# Mutating an antibody Fv against steroid Delta-isomerase

The target is steroid Delta-isomerase from Actinomycetes, possibly a single domain of it: MPSRDEICAVVDSYVKLLGSHQIDELMELFHQGAVQHEPVGVRTNRGFDEIRAFFAESEDTPFTVSLLTPVTVVGKFAAMQMRVEREGLEDFASTDLFEFDDNCKILSITAVPDIKALIP

The starting binder is an antibody Fv: VH: QVQLVQSGAEVKKPGASVKVSCKASGYGFFFYNIHWVRQAPGQGLEWIGYIDILDNETYYNQKFKNRVTMTRDTSTSTAYMELSRLRSEDTAVYYCARVPSTREDKFKGMDIWGQGTTLTVSS VL: DIQMTQSPSSLSASVGDRVTITCKASQSLRYDGKNYLNWYQQKPGKAPKLLIYAASTLQSGVPSRFSGSGSGTDFTLTISPVQAEDFATYYCQQGYDEPLTFGAGTKLELK

Here is the predicted structure of the unmutated complex.
Amino acid sequence: MPSRDEICAVVDSYVKLLGSHQIDELMELFHQGAVQHEPVGVRTNRGFDEIRAFFAESEDTPFTVSLLTPVTVVGKFAAMQMRVEREGLEDFASTDLFEFDDNCKILSITAVPDIKALIP
Amino acid sequence: QVQLVQSGAEVKKPGASVKVSCKASGYGFFFYNIHWVRQAPGQGLEWIGYIDILDNETYYNQKFKNRVTMTRDTSTSTAYMELSRLRSEDTAVYYCARVPSTREDKFKGMDIWGQGTTLTVSS
Amino acid sequence: DIQMTQSPSSLSASVGDRVTITCKASQSLRYDGKNYLNWYQQKPGKAPKLLIYAASTLQSGVPSRFSGSGSGTDFTLTISPVQAEDFATYYCQQGYDEPLTFGAGTKLELK
Repeated sequence: MPSRDEICAVVDSYVKLLGSHQIDELMELFHQGAVQHEPVGVRTNRGFDEIRAFFAESEDTPFTVSLLTPVTVVGKFAAMQMRVEREGLEDFASTDLFEFDDNCKILSITAVPDIKALIP
Repeated sequence: QVQLVQSGAEVKKPGASVKVSCKASGYGFFFYNIHWVRQAPGQGLEWIGYIDILDNETYYNQKFKNRVTMTRDTSTSTAYMELSRLRSEDTAVYYCARVPSTREDKFKGMDIWGQGTTLTVSS
Repeated sequence: DIQMTQSPSSLSASVGDRVTITCKASQSLRYDGKNYLNWYQQKPGKAPKLLIYAASTLQSGVPSRFSGSGSGTDFTLTISPVQAEDFATYYCQQGYDEPLTFGAGTKLELK
């Protein structure tokens, strides 16, 4: 059973590694059979190969990410909202829900990106 | 590198259909829309429509509404345009181009274009 | 539909010249303080290339000898000084309302 502090550390690491495009390190946060719903209802990536391919799609388009909300935790689940910044484009938000295994590896991410919502 | 790569040239007879592909790479596919624009020989540019990649909604120039279908496959980052009931006036180069999705109902510039797909419609 | 009128339809210039191309929209392209007018360059056999968006903002990687000005219905693309690689066709395009429309183009030729 991962602790709240362990879960928060993994989510903070996810945001940092995503924003710096460190894909090898980012993949170390995931369980090998993890499932990524990104965006939810649009695309599902299953396992390391598909999740890695998803992160590699933005390889030539740098962006930065930062938390808009604290990380909230119940049991083996966490949620947060992050700001995504891209040069010359409007910022947008994604609300992400994480599920973790007993070793604090990401079992799933469900992402709700919203390009149209106003963010502060 | 950010790019849009289109399928190869097509030769069709009147009454047939054509489906052109546009494969995106180097950027987050669902954060941009794909527009389609054509250019008849020696002529200017004509907008056909676009597909919103995130929500899968399509918006067509009324001129083409009954003959065009735009689709996308998010697992391959590919957009498609199918034009049916072809006639000689459809002879043109067909381009895909990306436009950032925004919260406004106005359109930013088409900053990346595919290389174009030449369609010849002749009997 | 918003009509886009470009002038001139063609012009000749020498390397080093200052060239202006105009674009007039049949209605204002201004919304919420922004002008939804783009400029493209197209060379024969190639896709168009975005030069200017929002009437006056230079696209990344485009040389500063290209500039855009104007507001509302009247817009200008300026090339100064013209270089050998600038001989091409230029299009304005409105992003204000569907259907998106382009000007008929302005061909810039070597004198």

The site combines the target's helices (L18, F54, E57, S58), strands (P39, F92, P113) and loops (including E59 to T61, G88 to D91 and I115 to L118). At the start, the binder's CDR-H1 meets P39, F54 and F92, CDR-H2 also covers P39, and CDR-H3 reaches the loops around E90 and K116.

Binder residues are marked HC (heavy chain) or LC (light chain), and unmarked residues belong to the target. Numbering is sequential along each chain. All structures and binding effects described here come from prediction, not measurement.

## Trial 1: HC F30L and HC R103Q

Predicted binding after HC F30L and HC R103Q is far worse than that of the starting design, our first baseline. HC F30 lies against P39, F54 and P113, while HC R103 forms a salt bridge with E90 and hydrogen bonds to the backbone of D91 and A117. The variant cannot be placed reliably on the target. Losing the ring, the charge or both could be responsible, and neither mutation is kept.

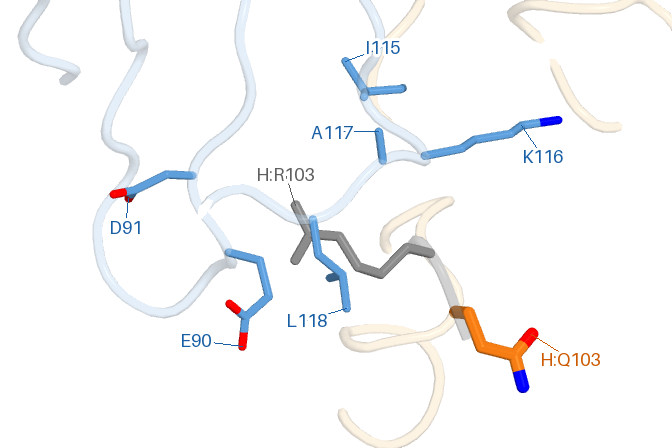
HC R103Q near E90, D91, K116 and A117, with the old side chain gray, the new one orange and target residues blue. Here and below, any dashes link polar atoms that lie close in one sampled model; the text goes by what most predictions agree on, which may be fewer bonds.

## Trial 2: HC F31D and HC L54D

With HC F31D and HC L54D, predicted affinity drops sharply. The original side chains make nonpolar contacts, HC F31 with F92 and HC L54 with P39. The variant has no dependable binding pose, plausibly because burying carboxylates against these surfaces is costly. The baseline stands.

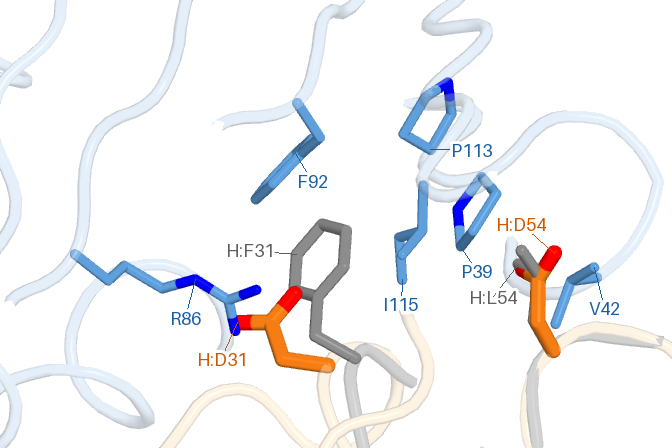
HC F31D and HC L54D near P39, F92 and P113, with the variant laid onto the earlier design's pose.

## Trial 3: HC F31L and HC G109R

With HC F31L and HC G109R applied, binding is expected to be enhanced. HC L31 retains the contact with F92, and HC R109 grazes G88 and L89, where glycine had no steady partner. Nearby, HC Y32 gains contact with L89, and HC T102 and the HC E104 backbone hydrogen-bond to E90, although HC S101 and HC R103 lose contacts. The benefit may come from this resettling of the loops and cannot be assigned to either mutation alone. Both enter the baseline.

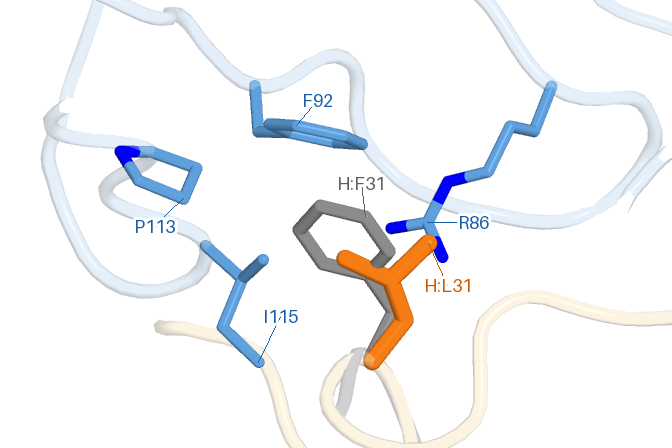
HC F31L beside R86, F92, P113 and I115.

## Trial 4: HC P100E

The HC P100E variant falls far short of the baseline in computed binding. HC P100 rests on L89, and with glutamate no reliable complex emerges. Proline restricts the backbone, so its removal may cost CDR-H3 its shape as well as a nonpolar contact. Proline stays.

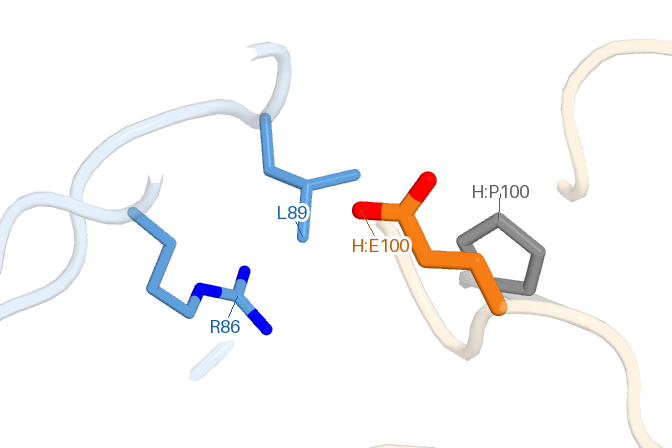
HC P100E beside R86 and L89.

## Trial 5: HC Y32D and HC T102H

For HC Y32D with HC T102H, predicted binding deteriorates greatly. In the baseline, HC Y32 covers L89 and HC T102 hydrogen-bonds to E90. Aspartate may suit the leucine poorly, or histidine may crowd the loop, but the variant's pose is too uncertain to tell. Both are discarded.

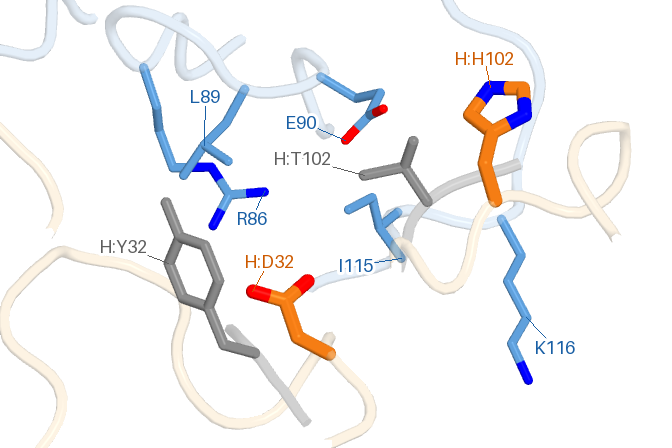
HC T102H and HC Y32D near R86, L89 and E90.

## Trial 6: HC D105K and LC E98R

Modelled binding after HC D105K and LC E98R is better than the baseline's. HC D105 only brushes G88, L89 and E90, and neither LC E98 nor either new side chain touches the target steadily. Elsewhere, HC K108 gains contact with L89 and HC R103 bonds to the A117 backbone, while HC Y32, HC T74 and HC T102 lose contacts. Reversing these charges may help at a distance, since the target is acidic. The pair is carried forward.

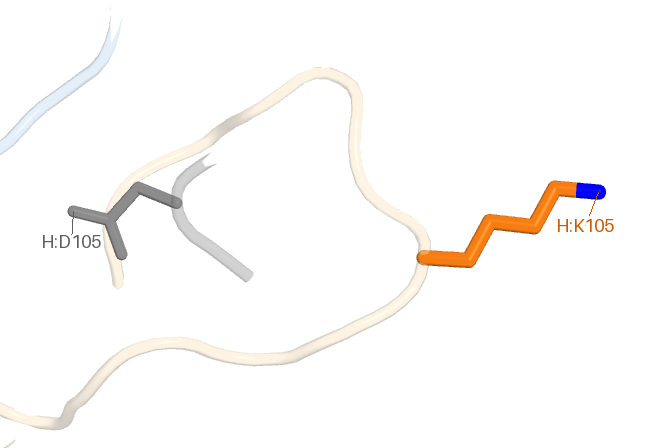
HC D105K, with the old binder laid onto the new pose and no target residue close enough to draw.

## Trial 7: HC R103N and LC K34R

When HC R103N and LC K34R are made, predicted affinity is roughly preserved. HC N103 gives up arginine's contacts with A117 and L118 but stays against K116 and bonds to its backbone. LC R34 loses the lysine's salt bridge with E90, while HC L54 picks up I115. Gains and losses may cancel, and the baseline is unchanged.

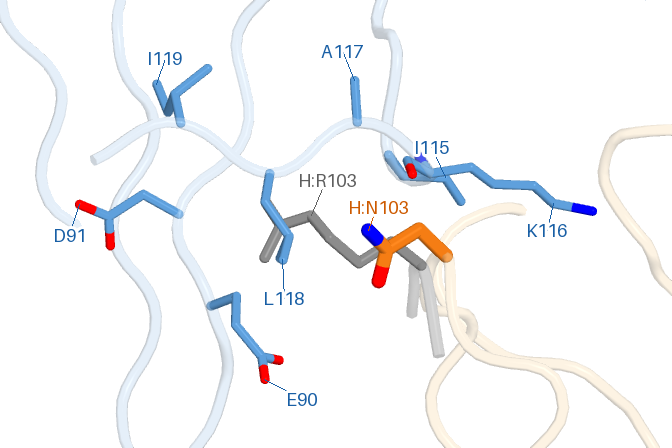
HC R103N near E90, K116, A117 and L118.

## Trial 8: HC L54K and HC R109L

With HC L54K and HC R109L, binding is predicted to be much reduced. HC K54 trades nonpolar contact with P39 for a hydrogen bond to the P113 backbone. HC L109 loses arginine's bond to the G88 backbone, though HC K108 takes up that role. Uncovering P39 or removing the arginine could each explain the decline, and neither mutation is retained.

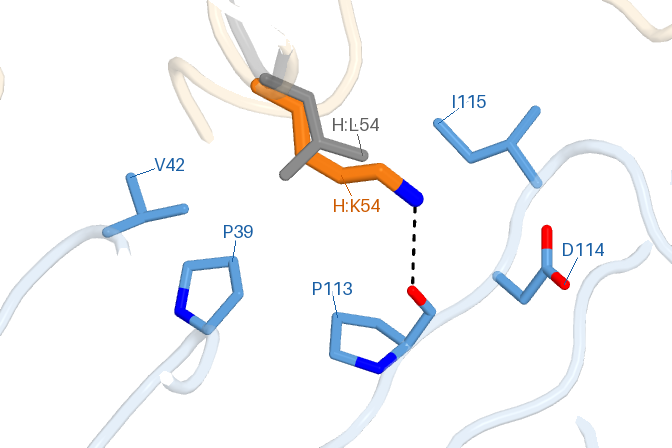
HC L54K near P39, V42, P113 and I115.

## Trial 9: HC Y27R and HC L31H

The variant with HC Y27R and HC L31H greatly underperforms the baseline in modelled binding. HC R27 reaches F63 and forms a salt bridge with E59, and HC H31 adds R86 and P113 to leucine's contacts. However, the backbone hydrogen bond at HC position 27 moves from E57 to S58, HC G26 loses its bond to T61, and HC D52 loses its salt bridge with K116. The added contacts apparently fail to repay these disturbances, so the baseline holds.

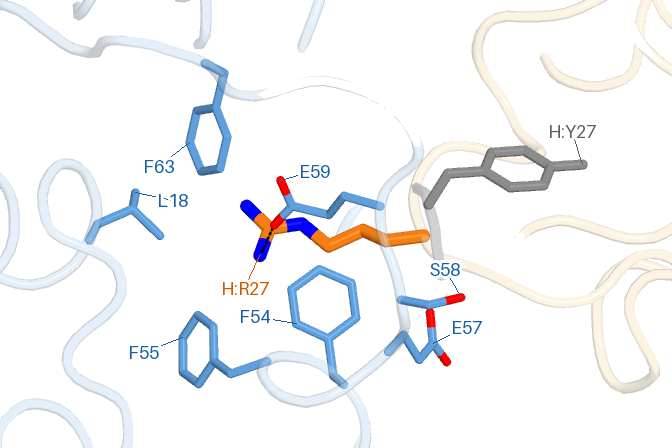
HC Y27R near E57, S58, E59 and F63.

## Trial 10: HC Y27T

With HC Y27T alone, predicted binding deteriorates. Threonine touches F54 and keeps a backbone hydrogen bond to E57, and HC R98 gains a salt bridge with D60. Yet HC K108 leaves L89, and the bond from HC G26 to T61 disappears again. Tyrosine, which is retained, may help hold this stretch of backbone in place.

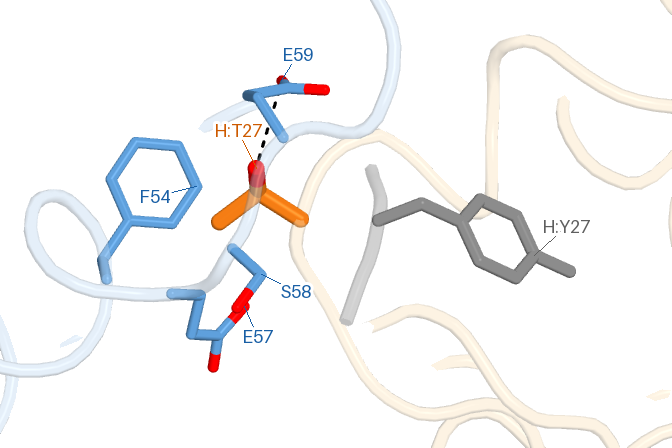
HC Y27T near F54, E57 and S58, with the old binder laid onto the new pose.

## Trial 11: HC G28W

Computed binding after HC G28W is better than that of the baseline. Glycine scarcely reaches E57 and S58. Tryptophan lies against both, extends to L18, F54 and F63, and hydrogen-bonds to the F54 backbone. The indole probably fills a vacant hydrophobic recess, and no contact is lost elsewhere. This variant becomes the baseline.

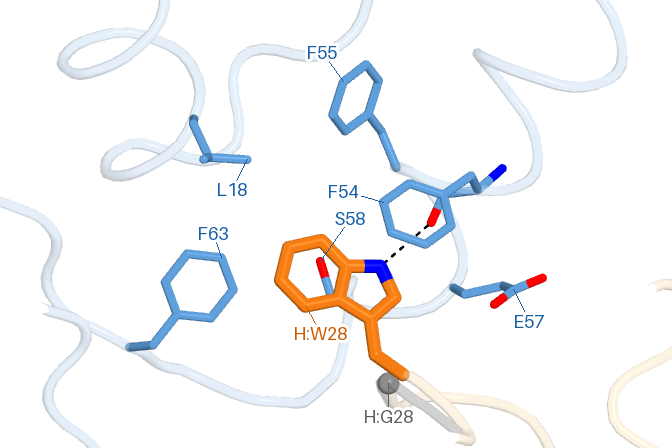
HC G28W among L18, F54, E57, S58 and F63.

## Trial 12: HC T102F

When HC T102F is made, expected affinity stays about level. In this baseline, threonine only skims E90, I115 and K116. Phenylalanine settles against E90, while HC L31 loses I115. An aromatic ring probably gains little from a charged partner, and the mutation is not adopted.

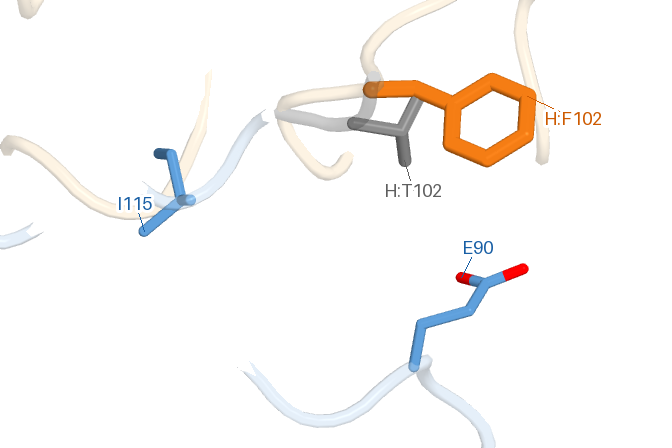
HC T102F beside E90 and I115.

## Trial 13: HC R103Q

With HC R103Q applied alone, binding is predicted to be maintained. Glutamine keeps the contacts with K116 and L118 but loses those with E90 and A117, and HC L54 replaces HC L31 against I115. The arginine's charge thus seems dispensable. This points to HC F30L as the likelier cause of the loss in trial 1, although the background has since changed. The baseline keeps arginine.

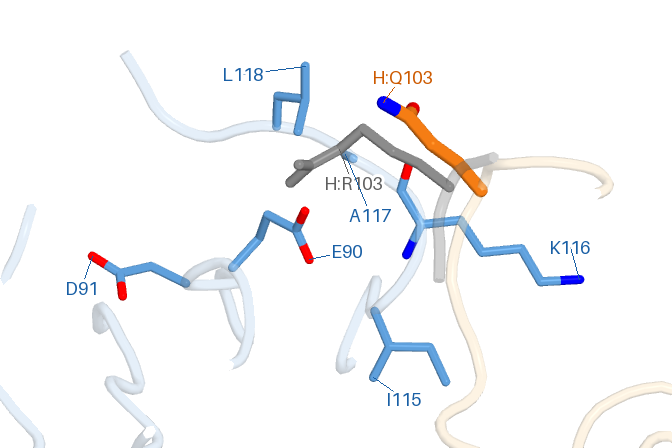
HC R103Q near E90, K116, A117 and L118.

## Trial 14: HC P100L

The HC P100L variant trails the baseline by a wide margin in predicted binding. Leucine still meets L89, but HC K108 loses L89, HC R109 loses G88 and HC L31 loses I115. Since glutamate also fares poorly here, proline's hold on the loop's shape probably matters more than its hydrophobicity. The mutation is dropped.

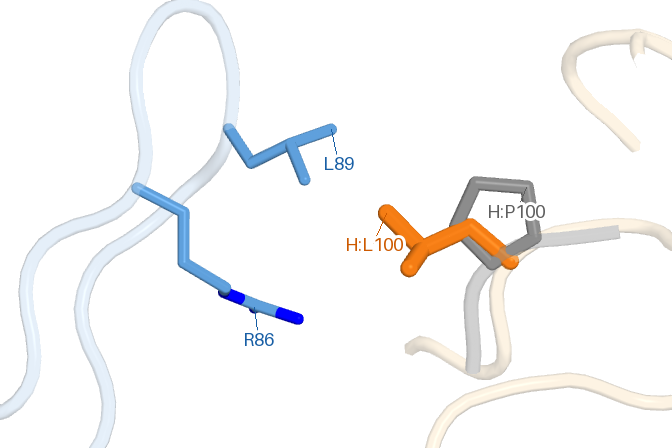
HC P100L beside R86 and L89.

## Trial 15: HC L31R and LC K34A

For HC L31R with LC K34A, modelled binding deteriorates severely. HC R31 still touches F92 and I115 but brings a charge to that nonpolar patch. E90 loses its salt bridges with LC K34 and HC K108, while gaining one with HC R103. Either change could be costly, and both mutations are set aside.

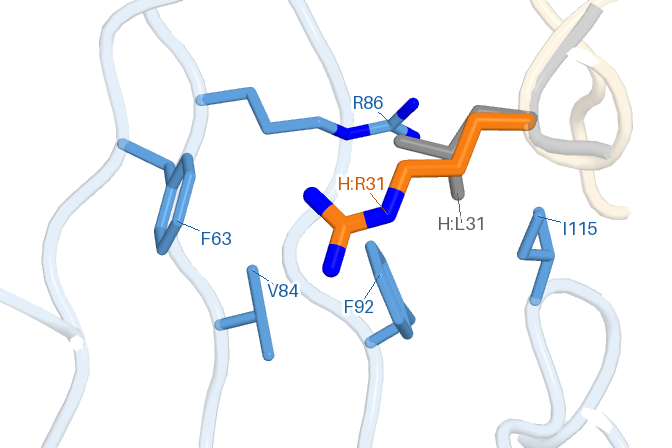
HC L31R near R86, F92 and I115.

## The final design

The best design is that of trial 11, which is predicted to bind far better than the start and has a confidently modelled interface. It carries HC G28W, HC F31L, HC D105K, HC G109R and LC E98R.

Final sequence: VH: QVQLVQSGAEVKKPGASVKVSCKASGYWFFLYNIHWVRQAPGQGLEWIGYIDILDNETYYNQKFKNRVTMTRDTSTSTAYMELSRLRSEDTAVYYCARVPSTREKKFKRMDIWGQGTTLTVSS VL: DIQMTQSPSSLSASVGDRVTITCKASQSLRYDGKNYLNWYQQKPGKAPKLLIYAASTLQSGVPSRFSGSGSGTDFTLTISPVQAEDFATYYCQQGYDRPLTFGAGTKLELK

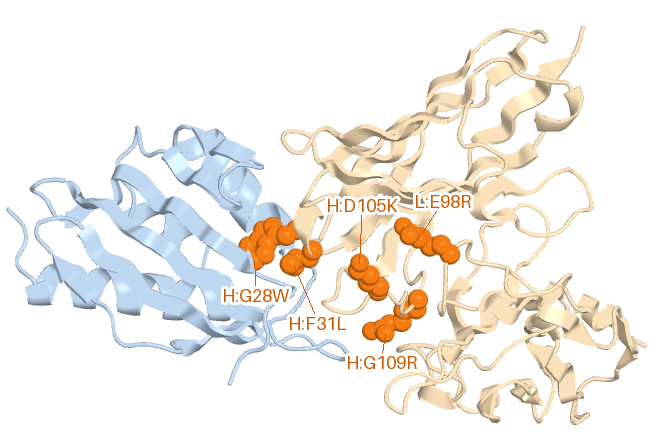
The final complex, with the target pale blue, the binder pale orange and side chains that differ from the start as orange spheres.

## What this target wants from a binder

The predictions favor a hydrophobic CDR-H1. The clearest evidence is for tryptophan at HC position 28, against L18, F54 and F63. Paired mutations also support nonpolar side chains at HC F30 (on P39, F54 and P113), HC L31 (on F92 and I115) and, in CDR-H2, HC L54 (on P39). HC Y27 and HC P100 are best retained, probably because they position their loops.

Around this core, the models favor complementary charge. HC K108 and LC K34 pair with E90, HC D52 and HC D55 pair with K116, and added positive charge in CDR-H3 and CDR-L3 accompanies better predicted binding. HC position 102 tolerates phenylalanine and HC position 103 tolerates amides, with no evident gain.

The predictions argue against charged or polar residues at HC positions 31 and 54, and against adding contacts at the expense of the backbone hydrogen bonds between CDR-H1 and the target's E57 to T61 segment.